# Designing a minibinder against an SRPBCC family protein

The target is an SRPBCC family protein from Acidimicrobiia.

Target sequence: MREAVDREFVVEAARDEVWPRLLDVQAVASWLPIMHSVNEVSSGVTGIDGSSFRAAFEDKVGPFTLRADLHIEVAGVRASEEVAIRARGEDRQIRSRIMIDAAARLSDAGPGQTRVRLSGSYEITGRVATLGAGVIRSKATKLIDTFCTNAATGLAST

Starting binder sequence: SRFREFLKSLSPEKRKKMLEKAGDFAKKRIEELESISPEEREEILEFRRKYAEYVEKNIDEYDEEELEDLGMLYEVLKYIEENS

In silico complex, binder last:
């Protein structure tokens, strides 16, 4: 099953402060509680664009523990405006796969304020997908809302 | 079971609509299961049974919309087991 996602929030920080925080891969990964580690696999030619990472993912789905290694690629960067990623992972024990396409876009929202728009899609296939679209959508919605809450805090000026 | 009690609490229209969707889904699912090895078929059914058992024991973790979707899964499992 595949679902589109779109979220928008304003942070109390200027865009030139928000942008480098959005590119801090360790911080960004920490905004998703089920992400346990992130390590760079290869570097892009001109900065983070084209870089790839491996991240360990673990979450409970009913009585099961879904464990996957995500391959994450930075698919495009427009400095201070947009970063896009593509991620893929598989849990072979429960024979399930996840695919994610996501982008974060920044725009000015007033003095010292930045609008952040997170958009993309996720796709779940395999045994976990057989539990039903509502179960998966509910789990994904909770994770995405948690990420956005943590992102709003982590992107804001201290 | 608390899950069965929830299913019985649905309006006659909601329950009928859910059972119609579950019937269409079950037919398609049986065809898919017949196309794979008996061992793999049993693994998928066992995965679904374990999840359904978890829901029955932990029903308060699920909201009404989730339980309606899981109700369809539960009826599909019951139908497949009764006709296998």
């Amino acid at each position: 099953m595949r679902e589109a996602v779109d979220r928008e929030f304003v942070v109390e920080a200027a865009r030139d402060e928000v942008w480098p925080r959005l590119l801090d891969v360790q911080a960004v990964a920490s905004w998703l509680p089920i992400m346990h580690s992130v390590n760079e696999v290869s570097s892009g030619v001109t900065g983070i664009d084209g870089s790839s990472f491996r991240a360990a993912f673990e979450d409970k789905v009913g009585p099961f523990t879904l464990r996957a290694d995500l391959h994450i690629e930075v698919a495009g960067v427009r400095a201070s405006e947009e970063v896009a990623i593509r991620a893929r992972g598989e849990d072979r024990q429960i024979r399930s796969r996840i695919m994610i396409d996501a982008a974060a876009r920044l725009s000015d929202a007033g003095p010292g304020q930045t609008r952040v728009r997170l958009s993309g899609s996720y796709e779940i296939t395999g045994r976990v997908a057989t539990l039903g679209a509502g179960v998966i959508r509910s789990k994904a919605t909770k994770l995405i809302d948690t990420f956005c809450t943590n992102a709003a805090t982590g992107l804001a000026s201290t | 079971s608390r899950f069965r009690e929830f299913l019985k609490s649905l309006s006659p229209e909601k329950r009928k609509k859910m059972l119609e969707k579950a019937g269409d889904f079950a037919k398609k699912r049986i065809e898919e299961l017949e196309s794979i090895s008996p061992e793999e078929r049993e693994e998928i059914l066992e995965f679904r049974r374990k999840y359904a058992e978890y829901v029955e024991k932990n029903i308060d973790e699920y909201d009404e919309e989730e339980l309606e979707d899981l109700g369809m899964l539960y009826e599909v499992l019951k139908y497949i087991e009764e006709n296998s």

All structures and binding effects described here are computed predictions, not measurements.

## 1. R29K+R48I

Binder Arg29 (helix 2) and Arg48 (helix 3) each graze target Thr130. As a result of R29K+R48I, predicted affinity increases.

Lys29 hydrogen-bonds to the backbone of target Thr130, while Ile48 brushes Thr130 and Leu131. Binder Glu66 also gains a salt bridge to target Lys142. The new polar contacts may help, but neither substitution can be credited alone. This variant becomes the template, the design on which further substitutions are made.

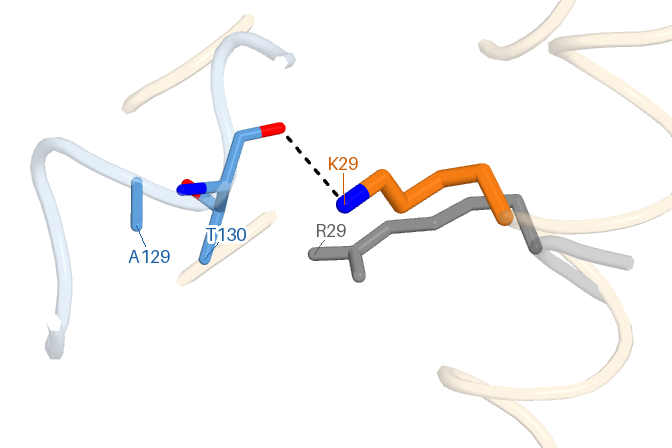
R29K near target Ala129 and Thr130, with the old binder laid onto the new pose (old side chain gray, new one orange, target residues blue). These views use one predicted model apiece and draw its polar contacts as dashes; the description keeps to bonds found in a majority of the models.

## 2. Y51I+Y54R

On binder helix 3, Tyr51 rests against target Val61, Gly62, Leu131 and Val135, and Tyr54 against target Gly62 and Pro63. Applied to the template, Y51I+Y54R is predicted to strongly disfavor binding.

The binder can no longer be placed reliably. A smaller branched side chain and a flexible charged one probably cannot replace broad rings on this nonpolar surface. The template stays.

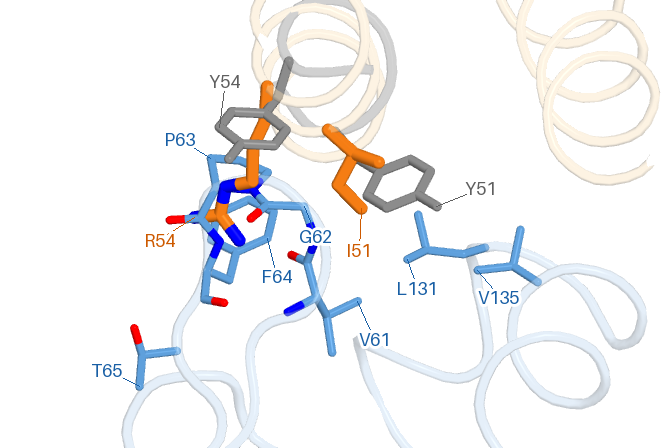
Y51I+Y54R laid onto the earlier design's pose, near target Val61 through Thr65, Leu131 and Val135.

## 3. K50H

Binder Lys50, on helix 3, lies against target Phe64. As far as binding the target goes, K50H is predicted to be roughly neutral.

His50 touches target Pro63 as well as Phe64. Elsewhere, binder Glu66 trades its salt bridge with target Lys142 for contact with target Val135, which binder Tyr51 releases. Gains and losses may cancel, and the template keeps Lys50.

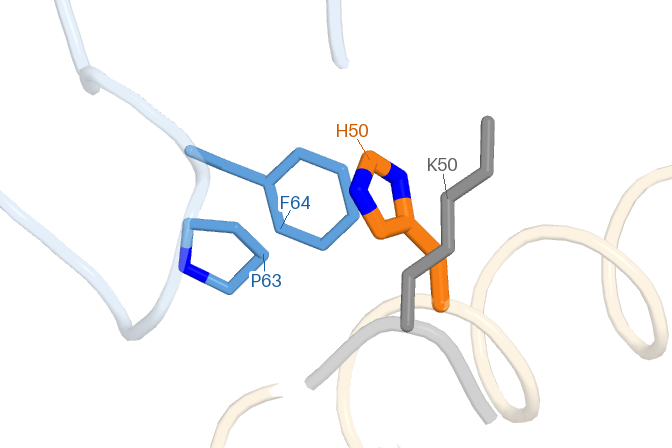
K50H beside target Pro63 and Phe64.

## 4. F25K

Binder Phe25, on helix 2, contacts target Gly132. Were the binder to take on F25K, the expected result would be an improvement in binding.

Lys25 has no lasting contact with the target, so the contacts do not explain the gain. F25K joins the template.

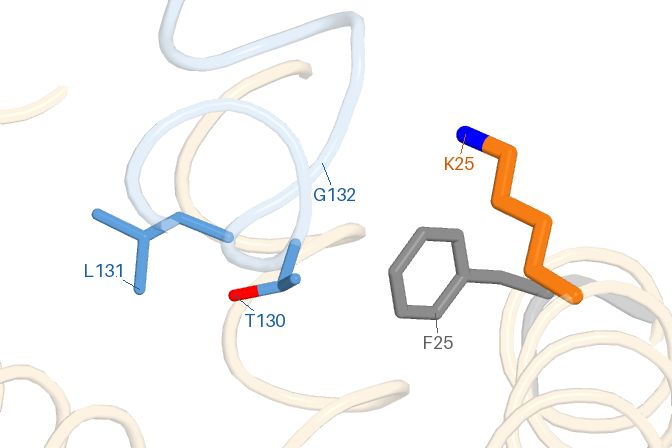
F25K near target Thr130, Leu131 and Gly132.

## 5. E34K+E66Q

Binder Glu34 (helix 2) has no regular partner on the target, while Glu66 (helix 4) touches and hydrogen-bonds to target Ser138. As a result of E34K+E66Q, computed affinity increases.

Lys34 also lacks a partner. Gln66 keeps the hydrogen bond and extends its packing to target Gly134 and Val135, although binder Asp63 loses its hydrogen bond to target Ser138 and binder Asp69 lets go of target Val135. A neutral amide may be easier to bury here than a carboxylate, but a contribution from E34K cannot be excluded. Both substitutions enter the template.

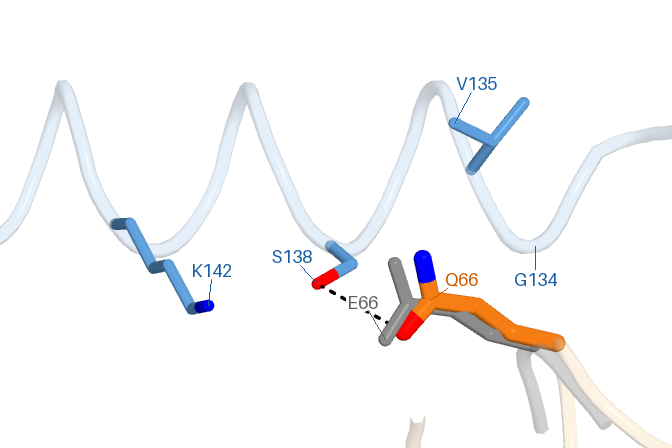
E66Q with target Gly134, Val135, Ser138 and Lys142.

## 6. Y51L

Binder Tyr51 spans two stretches of the target, Val61 and Gly62 in one and Leu131 and Val135 in the other. Applied to the template, Y51L strongly disfavors modelled binding.

Leu51 reaches target Leu131, Gly132 and Val135 but abandons the first stretch. The binder shifts, and its Glu40 replaces Glu43 in a salt bridge to target Arg127. Hydrophobicity alone seems insufficient without tyrosine's reach. The template keeps Tyr51.

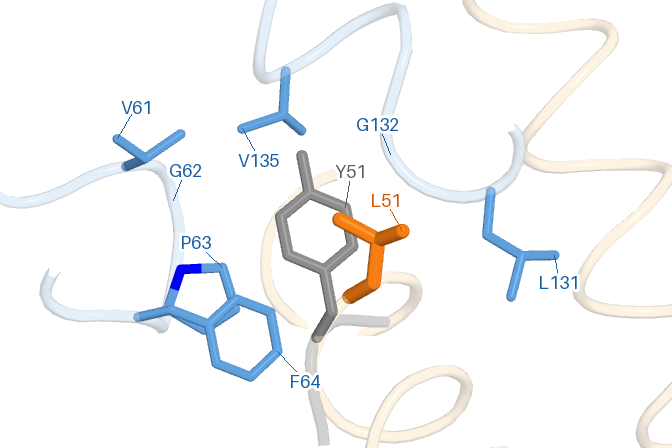
Y51L with target Val61 through Phe64, Leu131, Gly132 and Val135.

## 7. I48E+Q66F

Binder Ile48 lightly contacts target Thr130 and Leu131, and binder Gln66 sits against target Gly134, Val135 and Ser138. As far as binding the target goes, I48E+Q66F is predicted to be highly detrimental.

Glu48 hydrogen-bonds to target Thr130, but Phe66 retains only target Val135. The cost could come from the lost hydrogen bond to target Ser138, from a charge near nonpolar target Leu131, or from both. Neither substitution is kept.

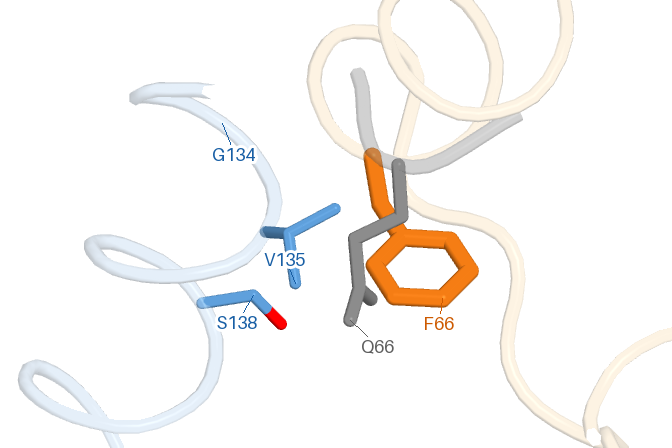
Q66F beside target Gly134, Val135 and Ser138.

## 8. E65Q

Binder Glu65, on helix 4, touches target Gly134 and forms a salt bridge with target Arg137. Were the binder to take on E65Q, the predicted result would be weaker binding.

Gln65 preserves the glycine contact but not the salt bridge. Because the side chains are nearly the same shape, the missing charge is the likely cause. The template retains Glu65.

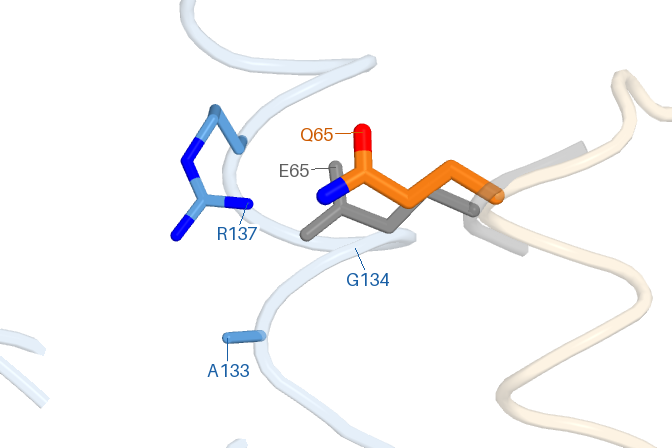
E65Q near target Ala133, Gly134 and Arg137.

## 9. D63A

Binder Asp63, in the loop before helix 4, only skims target Ser138. As a result of D63A, predicted affinity decreases.

Ala63 makes no persistent target contact, and binder Gln66 loses its packing against target Gly134 and Val135. Aspartate often stabilizes the start of a helix, so it may help indirectly by positioning helix 4. The template is unchanged.

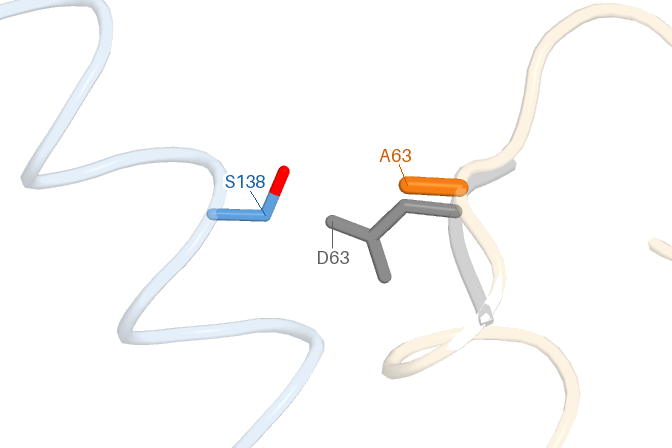
D63A near target Ser138.

## 10. Q66L+L73S

On binder helix 4, Gln66 hydrogen-bonds to target Ser138 while touching Gly134 and Val135, and Leu73 leans on target Leu131. Applied to the template, Q66L+L73S is expected to disfavor binding severely.

No dependable bound arrangement emerges. The pair removes a hydrogen-bonding group and a hydrophobic side chain together, and either loss could be responsible. Neither substitution is carried forward.

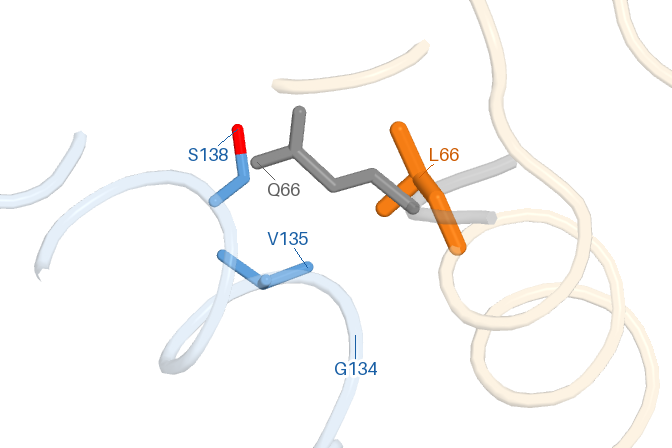
Q66L with target Gly134, Val135 and Ser138.

## 11. Y54L

Binder Tyr54 covers the target loop at Gly62 and Pro63. As far as modelled binding goes, Y54L is highly detrimental.

Leu54 touches the same residues, but binder Tyr51 loses target Val61. Aromatic rings stack well against proline and exposed backbone, so leucine may offer a poorer fit as well as less support for the neighboring tyrosine. Tyr54 stays in the template.

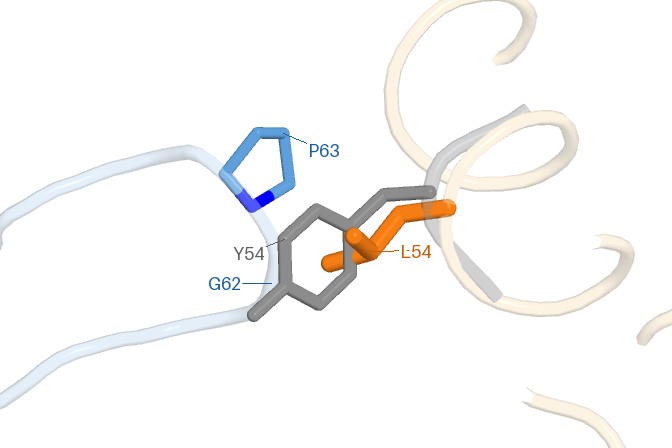
Y54L beside target Gly62 and Pro63.

## 12. E65I

Binder Glu65 pairs with target Arg137 and rests on target Gly134. Were the binder to take on E65I, the computed result would be a drop in affinity.

Ile65 cannot form the salt bridge and only grazes target Gly134, against which binder Gln66 also stops packing. Together with E65Q, this suggests that the position benefits from negative charge. The template stands.

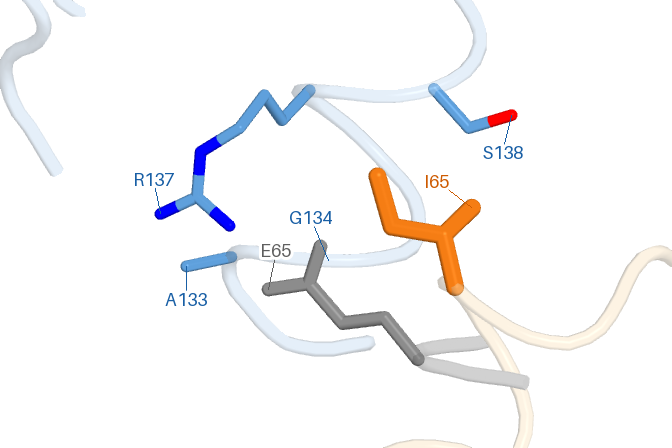
E65I with target Ala133, Gly134, Arg137 and Ser138.

## 13. Y51N

Binder Tyr51 lies among target Val61, Gly62, Leu131 and Val135. As a result of Y51N, predicted affinity decreases sharply.

The modelled complex is too uncertain for its contacts to be read. Asparagine is probably too short and polar to fill this largely hydrophobic site, and it is not adopted.

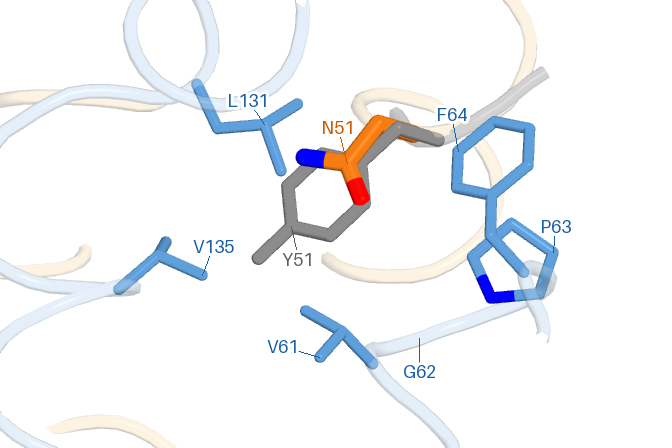
Y51N near target Val61 through Phe64, Leu131 and Val135.

## 14. Y54K+Q66S

Binder Tyr54 meets target Gly62 and Pro63, and binder Gln66 meets target Gly134, Val135 and Ser138. Applied to the template, Y54K+Q66S strongly disfavors predicted binding.

Lys54 still contacts the target loop, whereas Ser66 scarcely reaches glutamine's partners and loses the hydrogen bond. Binder Asp63 and Asp69 gain hydrogen bonds to target Ser138 and the Val135 backbone, respectively. Y54L suggests that losing the ring could suffice, though the shorter serine may add to the cost. The template is retained.

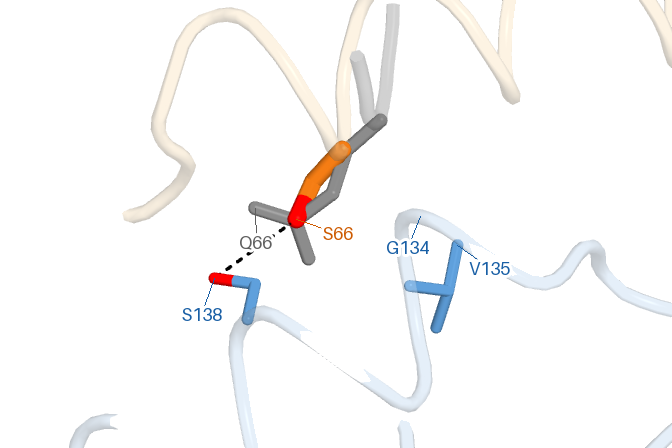
Q66S near target Gly134, Val135 and Ser138.

## 15. E43H

Binder Glu43, on helix 3, forms salt bridges with target Arg95 and Arg127. Were the binder to take on E43H, the expected result would be a large loss of binding.

His43 merely rests against target Arg95. A mostly neutral histidine presumably cannot complement these arginines, and a new salt bridge from binder Glu40 to target Arg127 appears not to compensate. The template keeps Glu43.

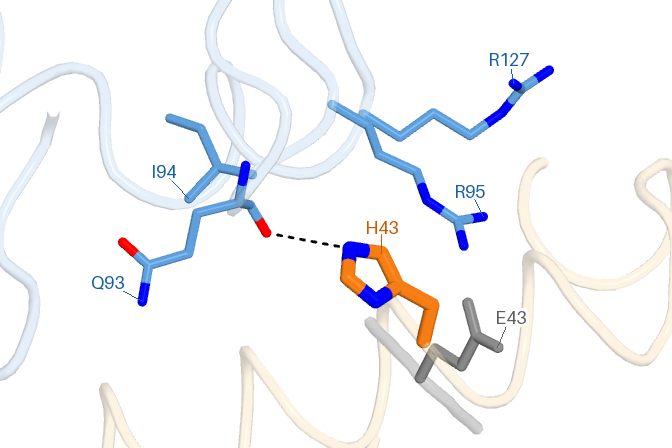
E43H with target Gln93, Ile94, Arg95 and Arg127.

## 16. E43R+Y51R

Binder Glu43 pairs with target Arg95 and Arg127, while binder Tyr51 contacts target Val61, Gly62, Leu131 and Val135. As far as binding the target goes, E43R+Y51R is computed to be severely detrimental.

The prediction yields no trustworthy placement. Binder Arg43 would likely repel the target arginines, and Arg51 would bring charge into a nonpolar site, though the effects cannot be separated. Both are discarded.

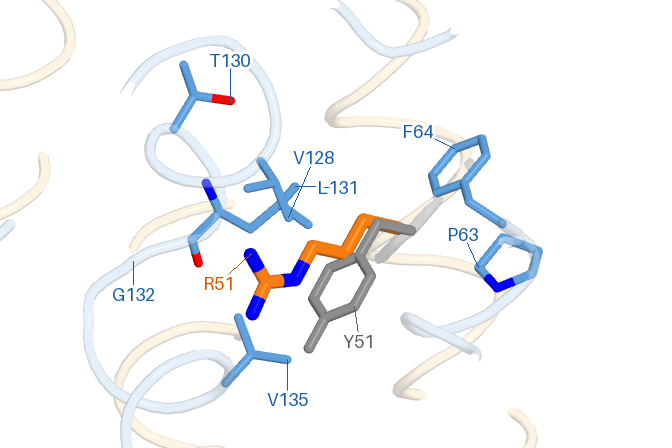
Y51R laid onto the earlier design's pose, near target residues including Pro63, Phe64, Leu131 and Val135.

## 17. Y51H+M72Q

Binder Tyr51 links target Val61 and Gly62 with Leu131 and Val135, while binder Met72, on helix 4, brushes target Thr130, Leu131 and Gly132. As a result of Y51H+M72Q, modelled affinity decreases steeply.

His51 contacts target Phe64, Leu131 and Val135 but misses Val61 and Gly62, and Gln72 has no stable target partner. The shortened reach resembles that of Y51L, although M72Q may share responsibility. The template does not change.

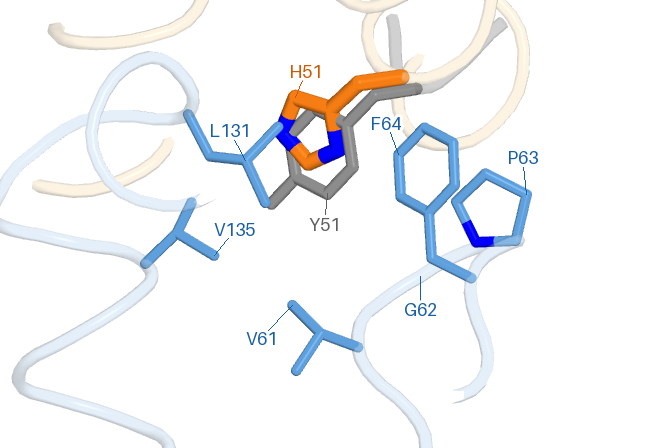
Y51H beside target Val61 through Phe64, Leu131 and Val135.

## The final design

The best design overall is variant 5, which carries F25K+R29K+E34K+R48I+E66Q. It is predicted to bind far better than the starting binder, and its interface is modelled with confidence.

Final binder sequence: SRFREFLKSLSPEKRKKMLEKAGDKAKKKIEELKSISPEEREEILEFIRKYAEYVEKNIDEYDEEQLEDLGMLYEVLKYIEENS

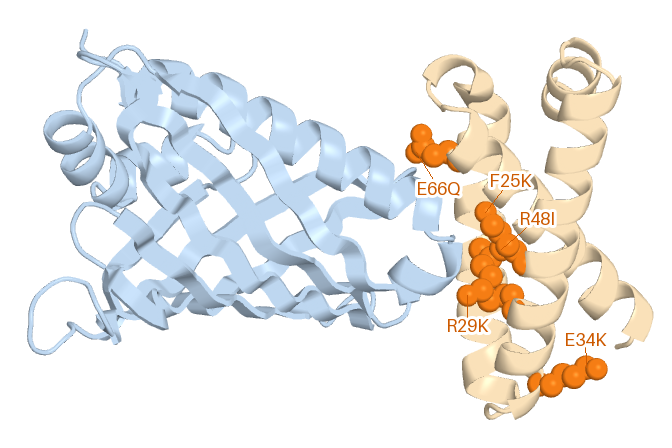
The final complex, with the target pale blue, the binder pale orange and side chains that differ from the start as orange spheres.

## What this target wants from a binder

On binder helix 3, the predictions favor tyrosine at 51, reaching from target Val61 and Gly62 to Leu131 and Val135, and tyrosine at 54, covering target Gly62 and Pro63. They also favor an acid at 43, facing target Arg95 and Arg127. Binder Phe47 lies against target Phe64, Ile94, Arg127, Val128 and Leu131 and looks central, although no variant tests it.

Around binder helix 4, they favor an acid at 65 for target Arg137 and aspartate at 63. Binder Gln66, which hydrogen-bonds to target Ser138, and Leu73, which meets target Leu131, also appear suitable, but that evidence comes only from paired substitutions. The same caution applies to binder Lys29, Lys34 and Ile48. Binder position 25 does better with lysine than phenylalanine, and position 50 accepts lysine or histidine.

The predictions argue against replacing either interface tyrosine with a smaller or charged residue, removing the negative charge at binder position 43 or 65, or trimming binder Asp63 to alanine.